Q: The target is a bacterial DUF4388 domain-containing protein.

Target sequence: MGVKGRLKDMSLVDIIQVFNAERKSAAIHLGGEHGYARVYLKDGDVVHATYRGLMGLDALYRLLTWKDGEFEVDFTETAPMKTIHESSQNVLLEGLRRLDESQTKAGESRGYVGDLESIGLINKLLELGILERSK

Starting minibinder: DEEIREELREEVESYFETIREYAEILEEYKEEGEEDLVRFLRIFFGAIFARQMRRIGRLLRRLERSQ

Folding the sequences together gives this model.
Amino acid sequence: MGVKGRLKDMSLVDIIQVFNAERKSAAIHLGGEHGYARVYLKDGDVVHATYRGLMGLDALYRLLTWKDGEFEVDFTETAPMKTIHESSQNVLLEGLRRLDESQTKAGESRGYVGDLESIGLINKLLELGILERSK
Amino acid sequence: DEEIREELREEVESYFETIREYAEILEEYKEEGEEDLVRFLRIFFGAIFARQMRRIGRLLRRLERSQ
Repeated sequence: MGVKGRLKDMSLVDIIQVFNAERKSAAIHLGGEHGYARVYLKDGDVVHATYRGLMGLDALYRLLTWKDGEFEVDFTETAPMKTIHESSQNVLLEGLRRLDESQTKAGESRGYVGDLESIGLINKLLELGILERSK
Repeated sequence: DEEIREELREEVESYFETIREYAEILEEYKEEGEEDLVRFLRIFFGAIFARQMRRIGRLLRRLERSQ
């Protein structure tokens, strides 16, 4: 029913960006040592978020800083209310500004990892004996 | 060092386990006729795999520096 993953593989910023680009709707359930949270997307926009006693943008901006934890995407759950009225692009821009103020960060990974990079990495893993050829 | 090698092993195992799980999910949605969702999930899963490969790459570079 739902898609599960780790935030260290796909950050909340990344998740929101993909949903925004594809205008998709879902509820994102977040969990880990920080507790449990939910972020709701409708037609590509973040419309609601909850975390402990916080909701809306207050919750969302805290959740955007999570670097680890797990997520589960539920494509059938709809938002119970709308507390975020800004577009996802504006929300992410403001969230990145807040993160930038709280930390100094040089060089952010950008762009898609292509097949050539993946092939080179796989070959290196084989050389190191970490990956074994099968089938 | 050995700690980095073990972390690499775990991340590579996680990567391939994730591929298996996601393939099963895609097949289920295809069988249900959810073509729009299948198209979205290929994009979404692709983004996840790209980040996993970048992290594995960073661990490899750390291992190379420790040797």

A: Every effect on binding described here, like every structure, comes from prediction rather than laboratory measurement.

Q: The first round makes the edit F44A in the binder. Is this variant a stronger or weaker binder than the template, meaning the best design so far?

A: It is predicted to be far weaker. In the starting design, F44 reaches from the binder's second helix into a hydrophobic pocket formed by target M10, I15, V18, F19, F71 and V73. With alanine there, no reliable bound arrangement emerges. A methyl group presumably leaves most of that pocket empty, and the starting design remains the template.

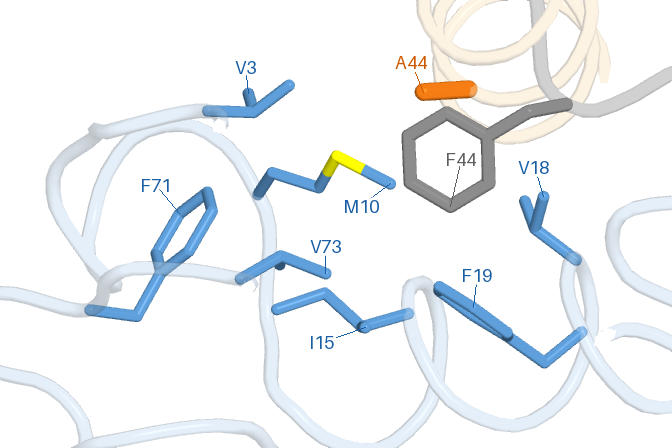
F44A beside target M10, I15, F19 and F71, with the old side chain in gray, the new one in orange and target residues in blue. In every panel, a dashed line is a polar contact in that particular model; the discussion ignores those that don't recur across predictions.

Q: Does I43R give the target a stronger partner than the template?

A: No, a much weaker one is predicted. Binder I43, on the second helix, rests against target E22. Arginine might seem a natural match for that glutamate, yet the variant cannot be placed on the target with confidence. A long, charged side chain may fit poorly right beside the hydrophobic pocket.

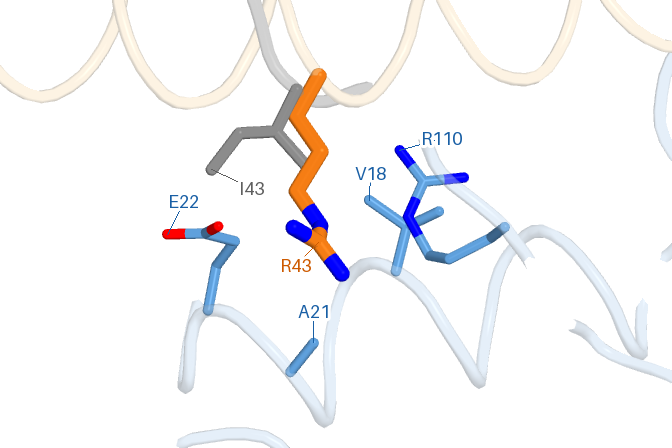
I43R with target V18, A21, E22 and R110.

Q: Is F44Y tolerated without loss of affinity?

A: No, predicted affinity drops sharply. Tyrosine keeps the ring that sits among target I15, V18 and F71, but the modelled complex becomes uncertain. The only addition is a hydroxyl, which probably crowds the pocket or is buried without a hydrogen-bond partner. Being aromatic is apparently not enough here.

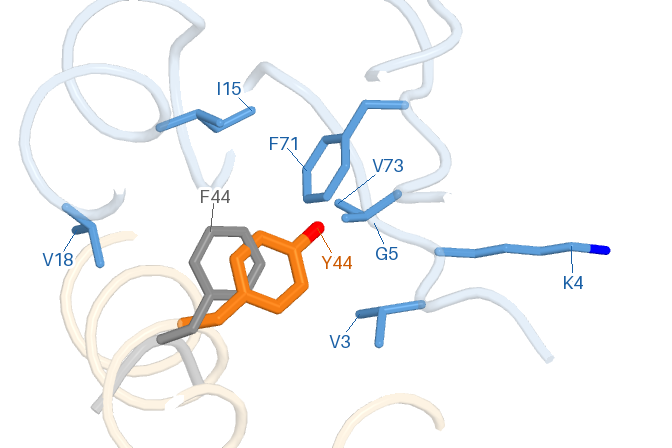
F44Y laid onto the earlier design's pose, with target V3, K4, G5, I15 and F71.

Q: Following Y22E, F44V and A50M together, how does the binder compare with the template?

A: It is expected to bind far worse, and it has no dependable pose. In the template, Y22 on the first helix touches target V3 and hydrogen-bonds to the backbone of target K4, while A50 on the second helix only grazes target V113. Valine is hydrophobic but probably too short to fill the pocket as binder F44 does. That fits the other edits at this position, although this round cannot separate the three changes.

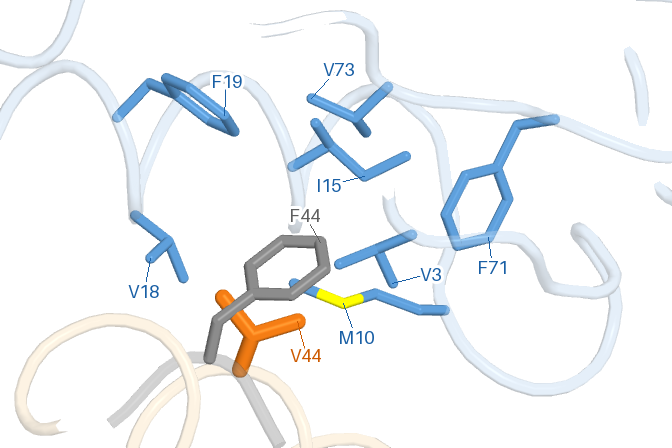
F44V with target M10, I15, V18, F19, F71 and V73.

Q: What's the likely effect of Q52Y?

A: Likely a loss in binding, according to the prediction. Binder Q52, on the second helix, lies against target D9 and hydrogen-bonds to it. Tyrosine still touches that loop residue but bonds to target R6 instead. Elsewhere, binder R51 loses its packing with target M10 and D14, while binder F44 picks up target V3. The smaller amide may suit the loop better than a bulky ring, so Q52 stays.

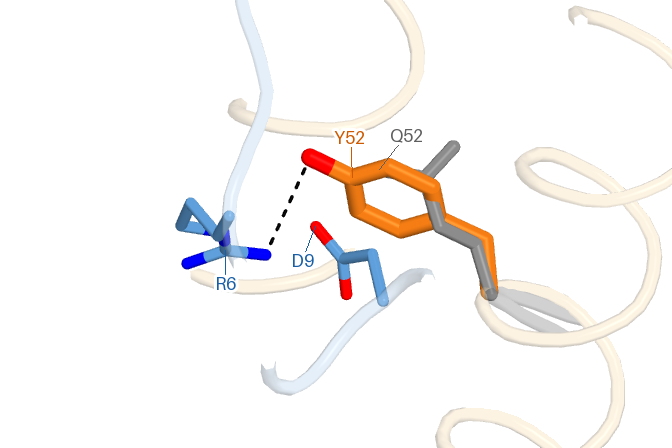
Q52Y with target R6 and D9, the old binder laid onto the new pose.

Q: Is R54H harmful or helpful?

A: Neither, apparently, as predicted binding is about the same. Binder R54, on the second helix, hydrogen-bonds to the backbone of target G111, whereas histidine leans on target V113. Either the contacts are a fair trade or neither matters much. The edit is not carried forward.

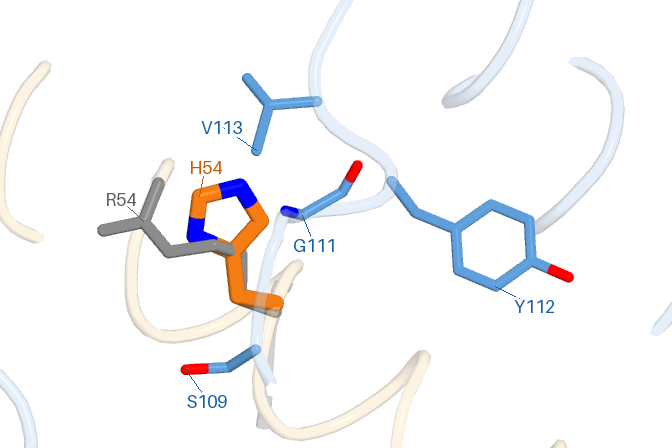
R54H with target S109, G111, Y112 and V113.

Q: Is a variant with R5K, L37E and I56R a stronger or weaker binder than the template?

A: Far weaker in the prediction, with no trustworthy placement on the target. In the template, R5 on the first helix hydrogen-bonds to the backbone of target L128. On the binder's second helix, L37 meets target F75, and I56 meets target L121 and L125. Putting charges on both hydrophobic contacts is a plausible cause, though the share of each edit is unknown.

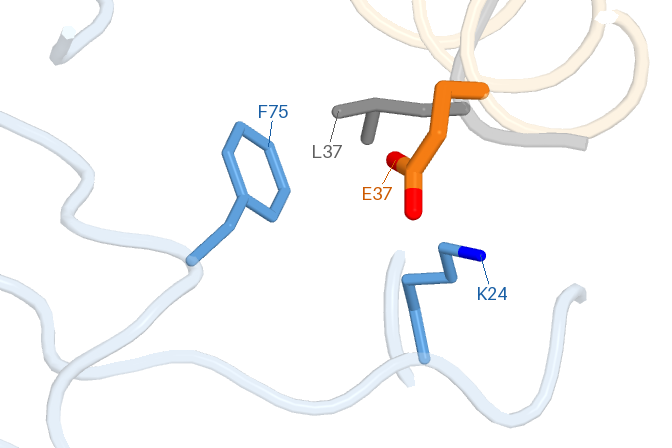
L37E laid onto the earlier design's pose, with target K24 and F75.

Q: Do F40V, A47K and L60D give the target a stronger partner?

A: No, the computed partner is much weaker, and its position is unresolved. All three sites lie on the second helix. Binder F40 spreads across target V18, F19, E22, K24 and F75, binder A47 sits against target M10, and binder L60 touches target K124 and L128. The edits shrink a broad contact and put charges at two nonpolar positions, and any of these could be costly.

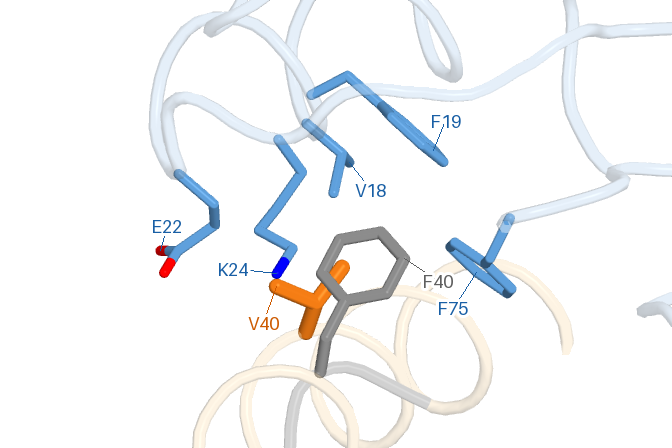
F40V with target V18, F19, E22, K24 and F75.

Q: Is S14F tolerated without loss of affinity?

A: Yes, and predicted affinity even improves. Serine at this first-helix position hardly reaches target R6, while phenylalanine lies against it. Binder F44 also gains contact with target V3. An aromatic ring can pair well with arginine's flat, charged end or its aliphatic stem, which may explain the gain. The S14F design becomes the template.

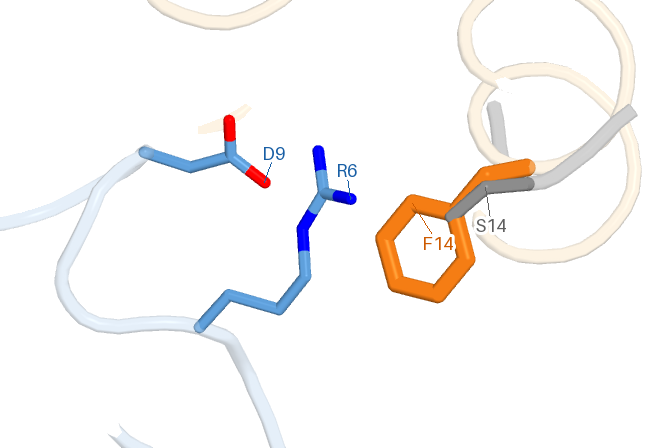
S14F with target R6 and D9.

Q: Following Y22E, M53Q and R55M, how does the binder compare with this new template?

A: It is modelled as binding far worse. Glutamate at binder position 22 gives up both the contact with target V3 and the hydrogen bond to the backbone of target K4. On the second helix, M53Q trades packing against target L121 for a glancing touch on target E117. R55M keeps contact with target K8 and removes a positive charge close to target R6 and K8, but it sacrifices the salt bridge to target D9. Binder F44 also loses target V73. These losses plausibly outweigh the eased repulsion, though no single edit can be blamed.

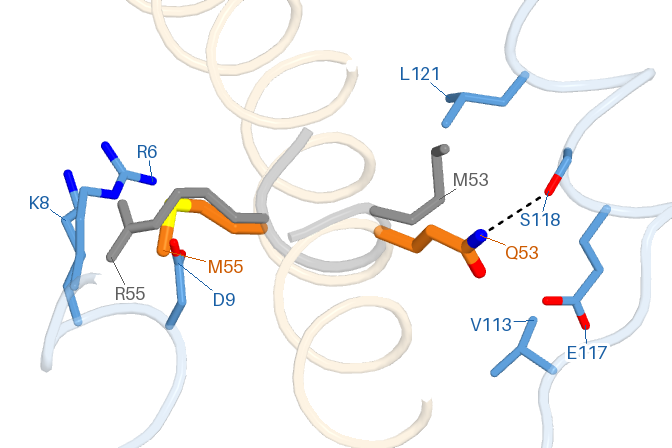
R55M and M53Q with target R6, K8, D9, E117 and L121.

Q: What's the likely effect of I48T, A50M and E64Y?

A: Likely a large loss, with no convincing complex predicted. On the template's second helix, I48 rests on target M10, A50 just brushes target Y112, and E64 forms a salt bridge with target K124. Threonine offers less hydrophobic surface, methionine adds bulk, and tyrosine lacks the charge for that bridge. Which matters most remains open.

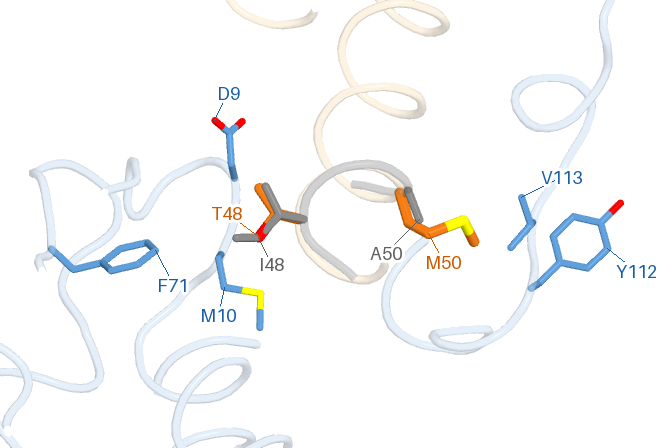
I48T and A50M with target D9, M10, F71, Y112 and V113.

Q: Are A47V, A50N and M53Q together harmful or helpful?

A: Helpful, apparently, since predicted binding improves. Valine at binder position 47 keeps the contact with target M10 and may cover it more fully. Asparagine at 50 has no lasting target contact, where alanine skims target Y112. Glutamine at 53 touches target L116, where methionine touches target L121. Meanwhile binder F44 loses target V73, and binder R51 loses packing with target M10 and D14, so the contacts do not clearly explain the gain. M53Q also appears in an earlier losing combination, and no edit here earns the credit alone. All three join S14F in the template.

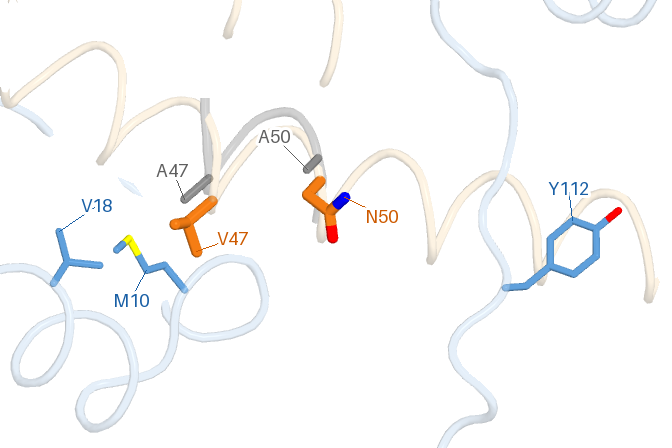
A47V and A50N with target M10, V18 and Y112.

Q: Is the E13R variant a stronger or weaker binder than that template?

A: Neither, it is predicted to be about on par. This first-helix position makes no consistent contact with the target as either glutamate or arginine, which probably explains why reversing its charge matters so little. The template keeps E13.

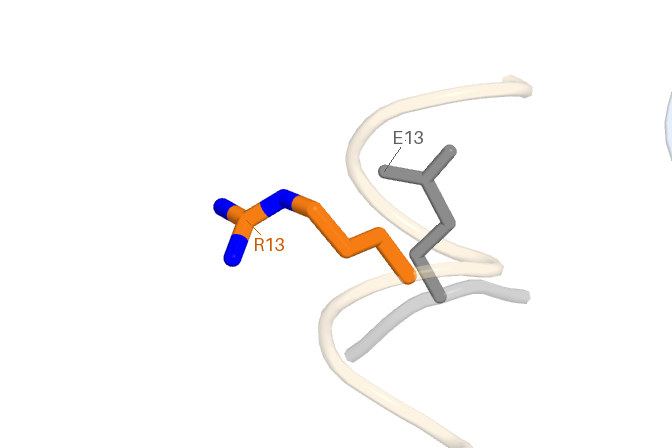
E13R, with no target residue close enough to be drawn.

Q: Does L60I give the target a stronger partner?

A: No, an equivalent one is expected. In the current template, leucine touches target L128, while isoleucine touches both target K124 and L128. The two side chains have the same size and similar hydrophobicity, so they seem to serve this target helix equally well. The template keeps L60.

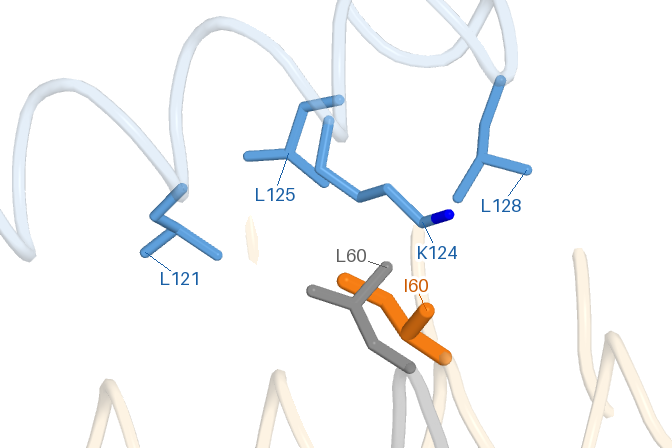
L60I with target L121, K124, L125 and L128.

Q: Is F40H tolerated without loss of affinity?

A: No, much of the predicted affinity is lost, and the binder's placement becomes uncertain. Binder F40 covers target V18, F19 and F75, along with target E22 and K24. Histidine keeps a ring, but a smaller and more polar one, which probably matches the hydrophobic part of this patch poorly.

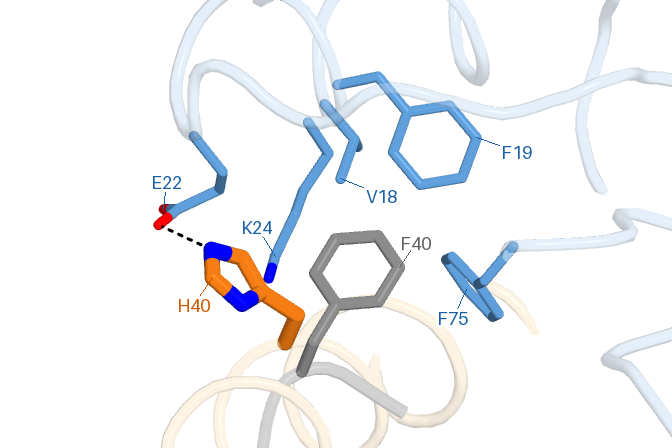
F40H with target V18, F19, E22, K24 and F75.

Q: Following E11S, D36L and R58K, how does the binder compare with the template?

A: Its computed binding is far worse. Binder E11, on the first helix, forms salt bridges with target R6 and K8, and serine holds neither. On the second helix, D36L loses a faint contact with target K24, and position 58 has no regular target contact before or after.

Other contacts shift too. Binder L8 gains target L125, binder I56 gains target L121, and binder Q53 hydrogen-bonds to target S118. Binder V12, I25 and Y29 lose packing with target I130, V3 and M1, respectively. The missing salt bridges are the most obvious suspect, but E11S is not tested alone. The template is unchanged.

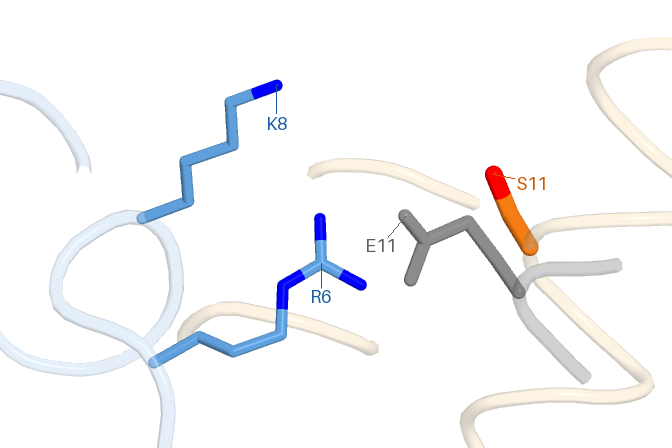
E11S with target R6 and K8.

Q: Which design is best overall?

A: The one carrying S14F, A47V, A50N and M53Q, which is predicted to bind far better than the start and has a confidently modelled interface.

Its sequence: DEEIREELREEVEFYFETIREYAEILEEYKEEGEEDLVRFLRIFFGVIFNRQQRRIGRLLRRLERSQ

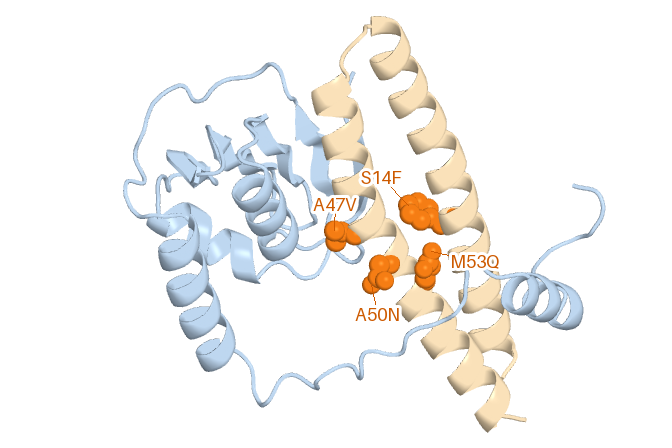
The whole final complex, with the target in pale blue, the binder in pale orange and side chains that differ from the start as orange spheres.

Q: What does this target want from a binder?

A: The predictions favor a hydrophobic center on the binder's second helix. Single edits support F44 in the pocket around target M10, I15 and F71, F40 over target V18, F19 and F75, and I43 beside target E22. Combined edits suggest, less firmly, keeping binder L37, V47, I48 and I56 nonpolar. At binder position 60, leucine and isoleucine serve about equally against target L128.

Around that center, they favor binder F14 against target R6 and binder Q52 bonded to target D9. The best design also keeps salt bridges from binder E11 to target R6 and K8, from binder R55 to target D9 and from binder E64 to target K124, plus the bond from binder Y22 to the backbone of target K4. The evidence for those comes only from combined edits.

The predictions argue against smaller or more polar replacements for binder F40 and F44, even aromatic ones, and against introducing charge at nonpolar contacts, even when an opposite charge lies nearby on the target.